User: Which surface of the target does this minibinder cover? The target is a glycolipid-binding protein from Chitinophagaceae, possibly just one domain of it.

Target: MKKKTVVWKGCYSNTTEYMELVRGESIIVRGHITGEEEGKPYYASYILHLNLQWEVQSVSVMMKSDESVELFFEKKPDGWFDKDGKALVTLKDCTDIDISLTPFTNTLPVRRLEMPRGATREITVLYFKLPEGEFYPMQQSYTNIDDRFYKYENIDGGYAAVLELDKDGIVVYYPGRWQRVFP

Starting binder: DEELLRRILEVILPRLPRAVRSFLEVIRRRRRDGVDGEDGDEETLRIFRMFAESFLNEVKNIIKYEIKQHNQ

Predicted structure:
Amino acid sequence: MKKKTVVWKGCYSNTTEYMELVRGESIIVRGHITGEEEGKPYYASYILHLNLQWEVQSVSVMMKSDESVELFFEKKPDGWFDKDGKALVTLKDCTDIDISLTPFTNTLPVRRLEMPRGATREITVLYFKLPEGEFYPMQQSYTNIDDRFYKYENIDGGYAAVLELDKDGIVVYYPGRWQRVFP
Amino acid sequence: DEELLRRILEVILPRLPRAVRSFLEVIRRRRRDGVDGEDGDEETLRIFRMFAESFLNEVKNIIKYEIKQHNQ
């Protein structure tokens, strides 16, 4: 997979996302999201830099609505750092990220962990809650049902969903939240 | 009220065939790949439960959304 473009629509929201993934010496993912919430329009975008092992190197998240959110974090061997280089010690156990406005980030543990069929793995993610602009560690579980279907579970929230993925591990259908409309 | 219930059902019912199709697709691939060993029935039931839980959560989200829209 050298270049992939995906478009998602919200199942129950007036949202559309255009996502582009480009693989070279590293992986760069750019998502652009437009939508409305309670009658107010918003724009959001993210940029992920990943190494070829699908490990997050940096994340930028931006959202414009009534208020603006801009977040940047870099992952180094010794932890996570903000845009000013300040260590964020409460995030030390976070491996992948999860951005609330997109299904793309569900791909990260699927590709990084390379789980055999039937396996379950628990992880801690750096969760970005938008539009609020909050971020915090969140415990999650992923089960490989059969490579094209993974059970996702938010352990603390008691929520679970079976995600339909394409052969690259990118979401085709997230029940009740997102559906792919391209390709 | 009756209109709210009808809208909820009109949204939920079309989703059921996809959930069933996804489950059956998994079972078909397992049979093709020869993974139905001694515990085949137990594993089939476990997979069914995962899809059922997922569908019920989808239903809960739909109900919550429609109630919120009705009250606005």

Expert: It covers a patch of strands and neighboring loops. Binder helix 1 runs past the target's Y12, Y173, E164, F149 and D146. Helix 2 lies over target I145, K151 and the strand from Y159 to V162, then reaches the loops carrying P175 and Y12. All structures and binding effects described here are computed, not measured.

User: The first step is R15Q/S22N/V35D. On binder helix 1, R15 hydrogen-bonds to target Y12 and S22 rests on F149, while V35, in a loop, grazes R117. What happens?

Expert: Predicted binding is essentially unchanged. Q15 hydrogen-bonds to Y12 and Y173, N22 adds a hydrogen bond to E164, and D35 forms a salt bridge with R117. These polar links may only repay the cost of displacing water. The starting sequence remains the working design.

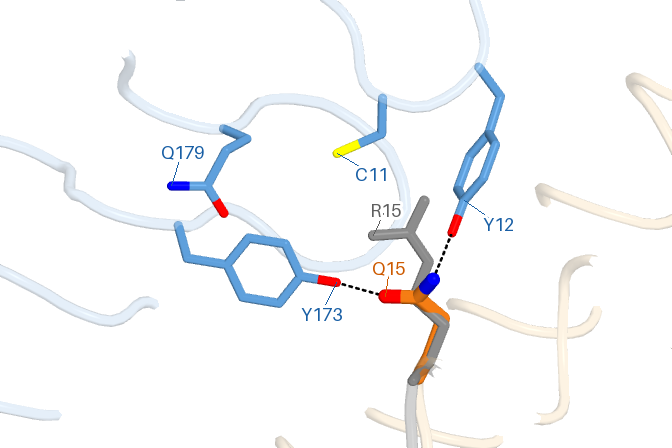
R15Q near target Y12 and Y173, with the old side chain gray, the new one orange and target residues blue. Only one of the repeated predictions is pictured each time, with dashes for its possible hydrogen bonds; the text counts only contacts that most of the models share.

User: What about R18L/F51N/E53R? Binder R18 pairs with target E164 and leans on Y173. On helix 2, F51 contacts I145, F149 and V162, and E53 pairs with K151.

Expert: Predicted affinity is far lower, and no reliable bound arrangement emerges. Plausibly, asparagine cannot cover the hydrophobic patch under F51, and arginine is repelled by K151, but the three changes cannot be separated.

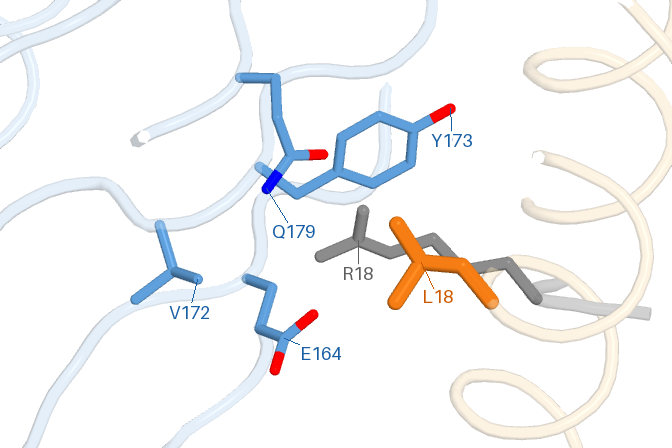
R18L with target E164, V172, Y173 and Q179.

User: And S22Y/I47Y/Y65I? Binder S22 touches target F149, I47 sits against I145, and Y65 lies on Y12, hydrogen-bonding to its backbone.

Expert: Computed binding goes down sharply. Y22 reaches E164, while binder R18 loses its salt bridge there. Y47 still meets I145, and I65 touches Y12 without the hydrogen bond. The added tyrosines may crowd the interface.

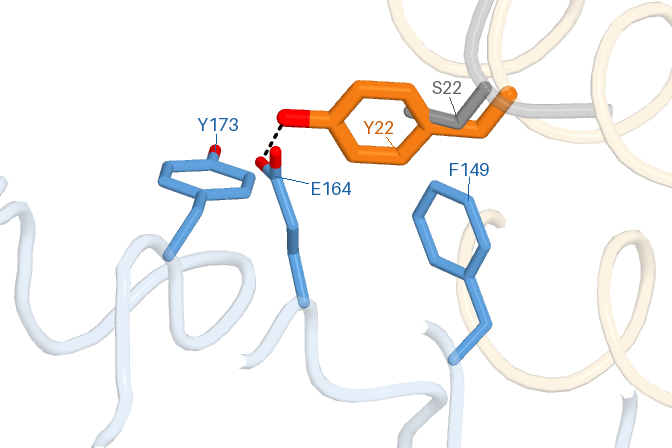
S22Y with target F149, E164 and Y173.

User: Next is M50L/F51L/E58Q, all on helix 2. M50 lies against target I145 and K151, and F51 covers the hydrophobic patch. E58 touches P175 and hydrogen-bonds to Y173 and the G176 backbone.

Expert: This variant is predicted to bind much worse, and its placement is uncertain. The changes look conservative, but leucine lacks the broad ring of phenylalanine, and a neutral amide accepts hydrogen bonds less strongly than a carboxylate. Either could matter.

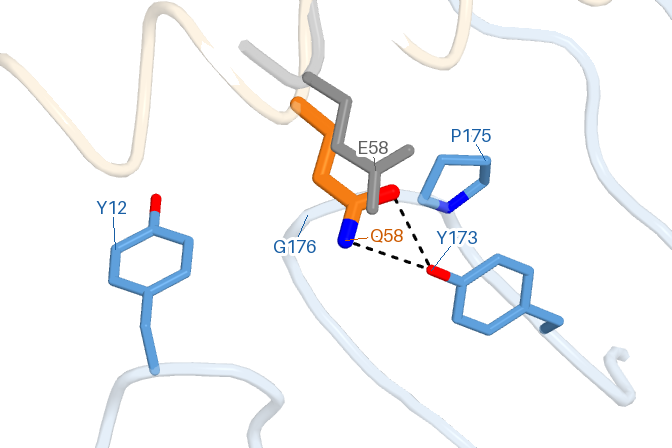
E58Q with target Y12, Y173, P175 and G176.

User: How does R18S/Y65H/K68P fare? Binder R18 and K68 form salt bridges with target E164 and E38, and Y65 contacts Y12.

Expert: Predicted affinity stays about level, so the working design stands. S18 and P68 make no lasting contact, H65 stays on Y12, and binder V11 and R15 lose hold of Y12. Both salt bridges appear dispensable, at least in this combination.

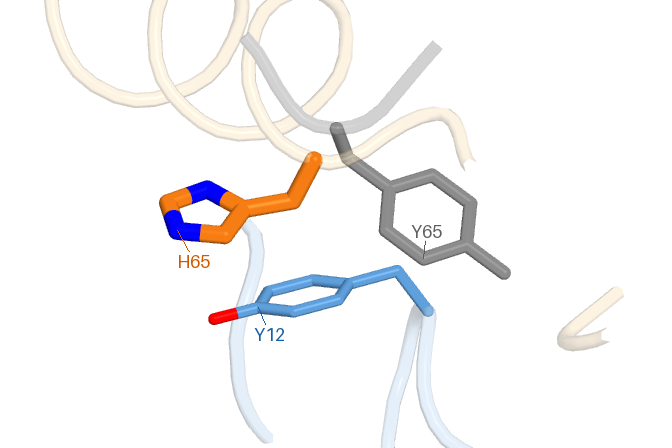
Y65H beside target Y12.

User: Consider I47V/F51L/E58S. Binder I47 and F51 share target I145, with F51 also on F149 and V162, while E58 bonds to Y173 and G176.

Expert: Predicted binding is greatly reduced, with no trustworthy model of the complex. Every replacement is smaller, so the patch may be underfilled, and serine is probably too short to reach Y173.

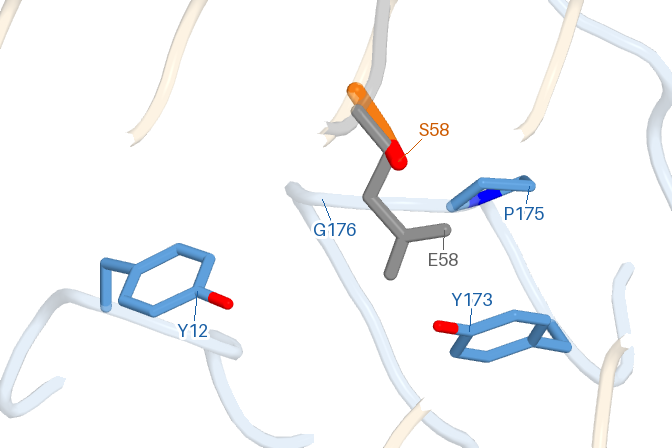
E58S with target Y12, Y173, P175 and G176.

User: What does V26T/M50F/E58W do? V26, on helix 1, touches target D146 and F149. M50 meets I145 and K151, and E58 sits by Y173, P175 and G176.

Expert: Computed binding goes down a long way, and the binder finds no convincing position. Tryptophan replaces a carboxylate with a bulky ring, and threonine brings a hydroxyl toward F149. Both are possible causes.

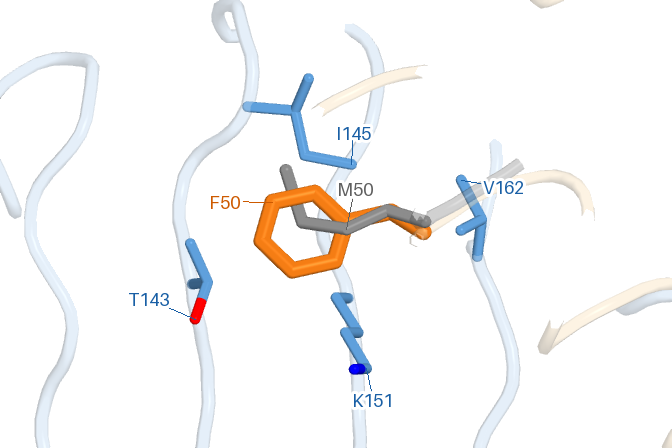
M50F with target T143, I145, K151 and V162.

User: Now R18F/S54E/N57I. Binder R18 pairs with target E164. S54 nestles against A161 and V162, hydrogen-bonding to the V162 backbone, and N57 touches Y159 and bonds to the A160 backbone.

Expert: Predicted affinity is much lower, without a dependable bound structure. Small polar side chains suit the exposed backbone of a strand. Glutamate may be too long to fit there, and isoleucine's side chain cannot hydrogen-bond.

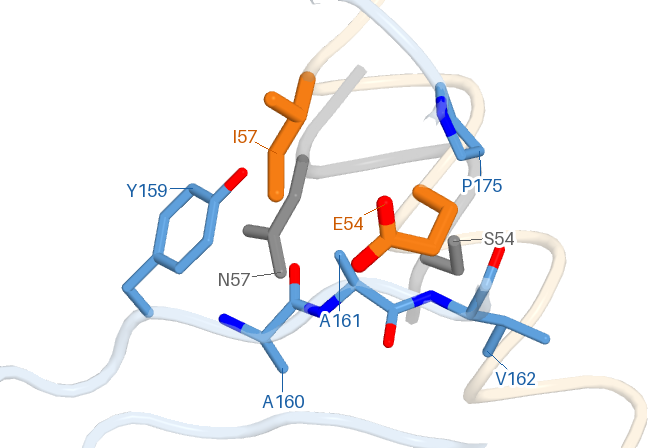
S54E and N57I with target Y159 through V162 and P175.

User: What of R18M/V26I/E58L? Binder R18 contacts target E164 and Y173, V26 contacts D146 and F149, and E58 bonds to Y173 and G176.

Expert: It is predicted to bind far worse, and how it would dock is unclear. Since R18 could be given up earlier, suspicion falls more on the extra bulk at 26 or on leucine leaving the hydrogen-bond partners of E58 unsatisfied.

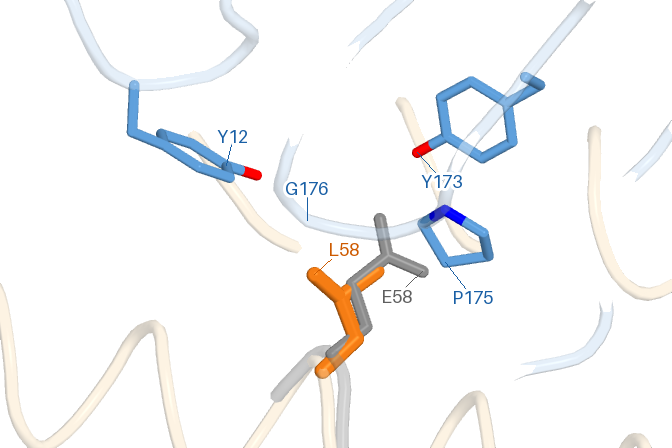
E58L, with the variant overlaid on the earlier design's pose, near target Y12, Y173, P175 and G176.

User: Then comes E10A/V11R/N61S. On helix 1, E10 has no regular partner and V11 touches target Y12. On helix 2, N61 brushes Y159.

Expert: Predicted binding is improved, and this becomes the working design. R11 lies against Y12, S61 brushes G176, and A10 stays clear of the target. Arginine can rest along an aromatic ring and alanine favors helices, but the contacts change too little to explain the gain.

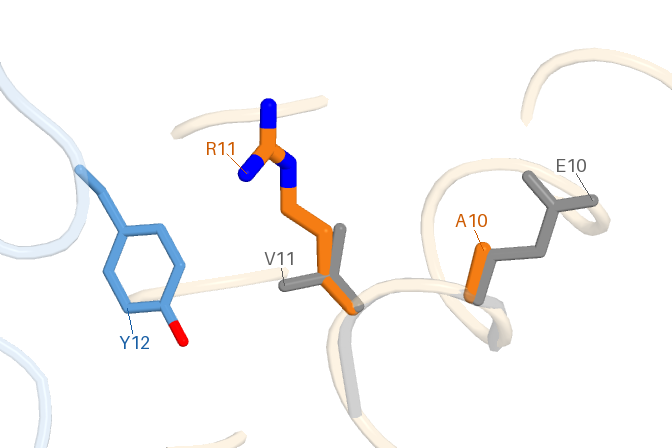
V11R and E10A near target Y12.

User: From there, what about R11P/E25W/S54D? Binder R11 rests on target Y12, E25 skims F149, and S54 bonds to the V162 backbone.

Expert: Computed binding goes down steeply. P11 still touches Y12, and W25 spreads over D146, R148 and F149. D54 keeps the backbone bond, but binder N57 loses Y159 and A160. Aspartate may disturb the fit along the strand, and proline may distort helix 1.

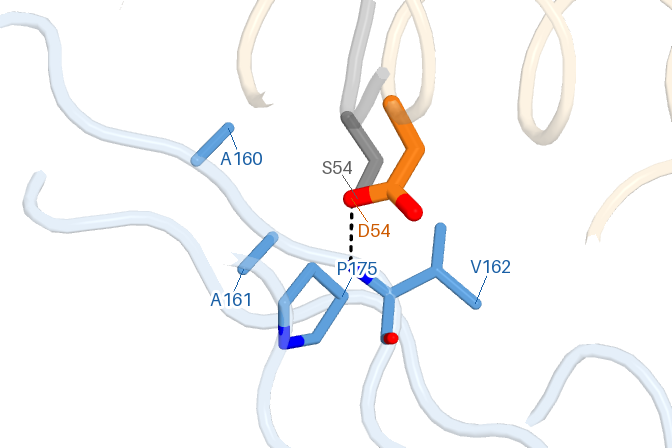
S54D with target A160, A161, V162 and P175.

User: And R18E/S54A/Y65A? Binder R18 pairs with target E164, S54 bonds to V162, and Y65 lies on Y12.

Expert: Predicted affinity is far lower. E18 hydrogen-bonds to Y173 but brings negative charge near E164. A54 stays against the strand without its hydrogen bond, and A65 lets go of Y12. The lost serine hydroxyl is one likely contributor.

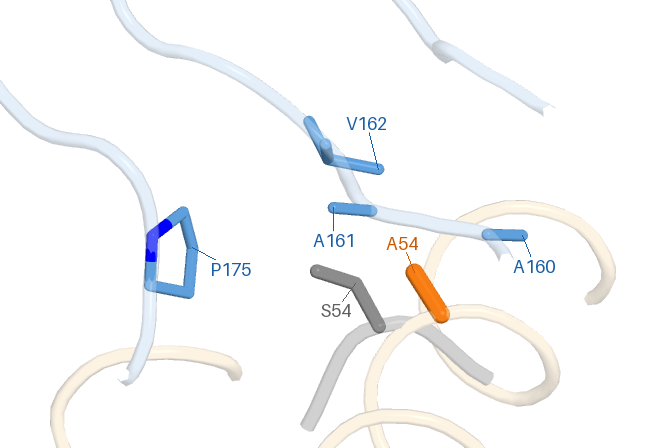
S54A with target A160, A161, V162 and P175.

User: How about D33N/I47V/I62L? Binder D33 forms a salt bridge with target R117, I47 touches I145, and I62 touches Y12.

Expert: Predicted binding is reduced. N33 only grazes R117. V47 and L62 keep their partners, although binder R15 loses its hydrogen bond to Y12. The missing charge pair or a looser hydrophobic fit could be responsible.

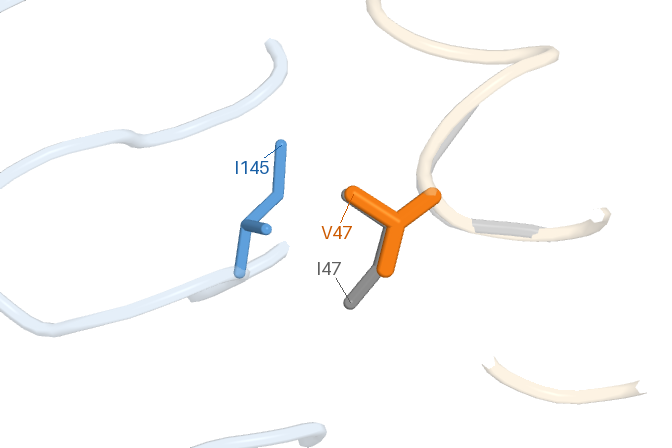
I47V beside target I145.

User: Take R18I/V26F/E58V. Binder R18 meets target E164 and Y173, and V26 meets D146 and F149. E58 bonds to Y173 and touches P175 and G176.

Expert: This one is predicted to bind much worse. I18 keeps only Y173, and F26 adds I145. V58 stays by P175 and gains a backbone bond to Y12, but loses the bond to Y173. Binder R11 and Y65 leave Y12, and R29 approaches the like charges of target R117 and R148, suggesting that the binder has shifted.

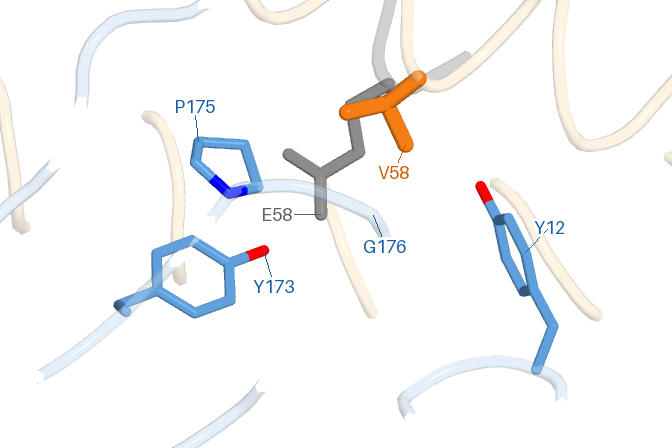
E58V with target Y12, Y173, P175 and G176.

User: What happens with V26P/R30L/M50F? Binder V26 touches target D146 and F149, R30 skims R117 and I145, and M50 lies on I145 and K151.

Expert: Computed binding goes down. P26 and F50 keep the old contacts and extend to I145 and T143 respectively, while L30 has no lasting partner. Proline within a helix may cost more than the added contact returns.

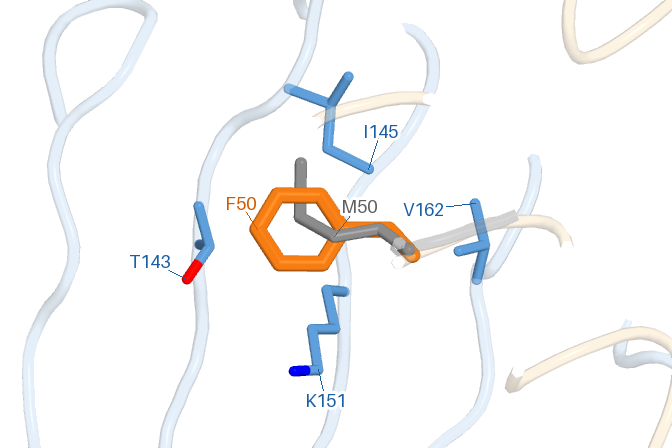
M50F with target T143, I145, K151 and V162.

User: And M50Q/F51L/S54I? Binder M50 touches target I145 and K151, F51 covers the hydrophobic patch, and S54 bonds to the V162 backbone.

Expert: Predicted affinity is much lower, and no bound position can be trusted. Isoleucine puts a branched group with no hydroxyl against the strand. F51L also recurs, always with large predicted losses, though never on its own.

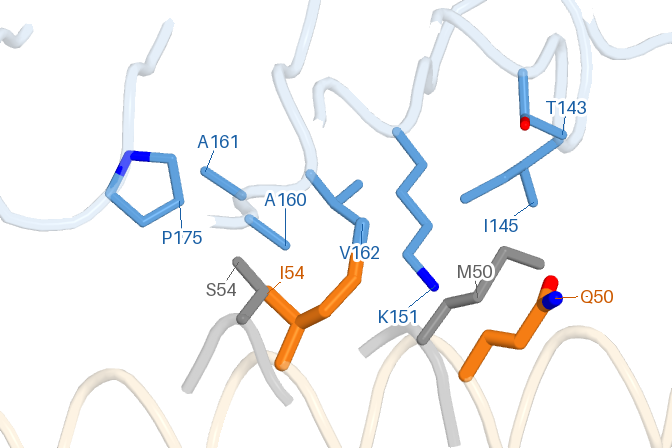
S54I and M50Q with target I145, K151 and A160 through V162.

User: What about P14V/M50A/L56A? Binder P14, in helix 1, and L56, in helix 2, have no regular target contact. M50 lies on I145 and K151.

Expert: It is predicted to bind better and becomes the working design. A50 touches only K151, and V14 and A56 stay off the target. Removing proline may steady helix 1, or alanine at 50 may let helix 2 settle closer, but no single change can be credited.

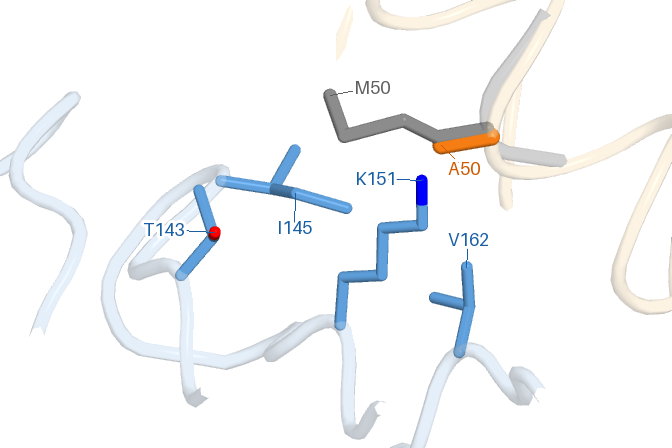
M50A with target T143, I145, K151 and V162.

User: Which design is best overall, and what does this target want?

Expert: The best carries E10A/V11R/P14V/M50A/L56A/N61S. It is predicted to bind far better than the start, with a confidently modelled interface.

Final binder: DEELLRRILARILVRLPRAVRSFLEVIRRRRRDGVDGEDGDEETLRIFRAFAESFANEVKSIIKYEIKQHNQ

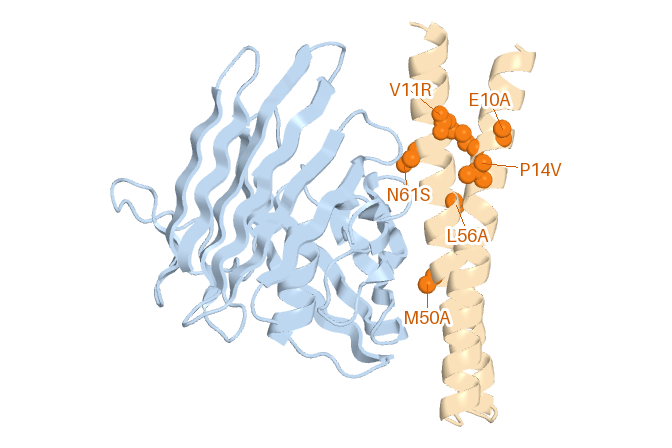
The final complex, with the target pale blue, the binder pale orange and side chains that differ from the start as orange spheres.

The predictions favor keeping the center of helix 2: aromatic F51 on target F149 and V162, small polar S54 and N57 against the strand backbone, and acidic E58 at Y173. Every variant altering 51, 54 or 58 has much lower predicted affinity, though other changes always accompany it.

Around that center, they favor moderately sized hydrophobic residues at binder 26 and 47 near target I145, and acidic D33 and E53 opposite R117 and K151. Target Y12 is met by binder R11, R15, I62 and Y65. Alanine suffices at 50, and the salt bridges from 18 and 68 appear optional.

The predictions argue against prolines in helix 1, like charges facing each other, and bulk added simply for more contact. The gains come with small changes around an intact center, several at positions that do not touch the target.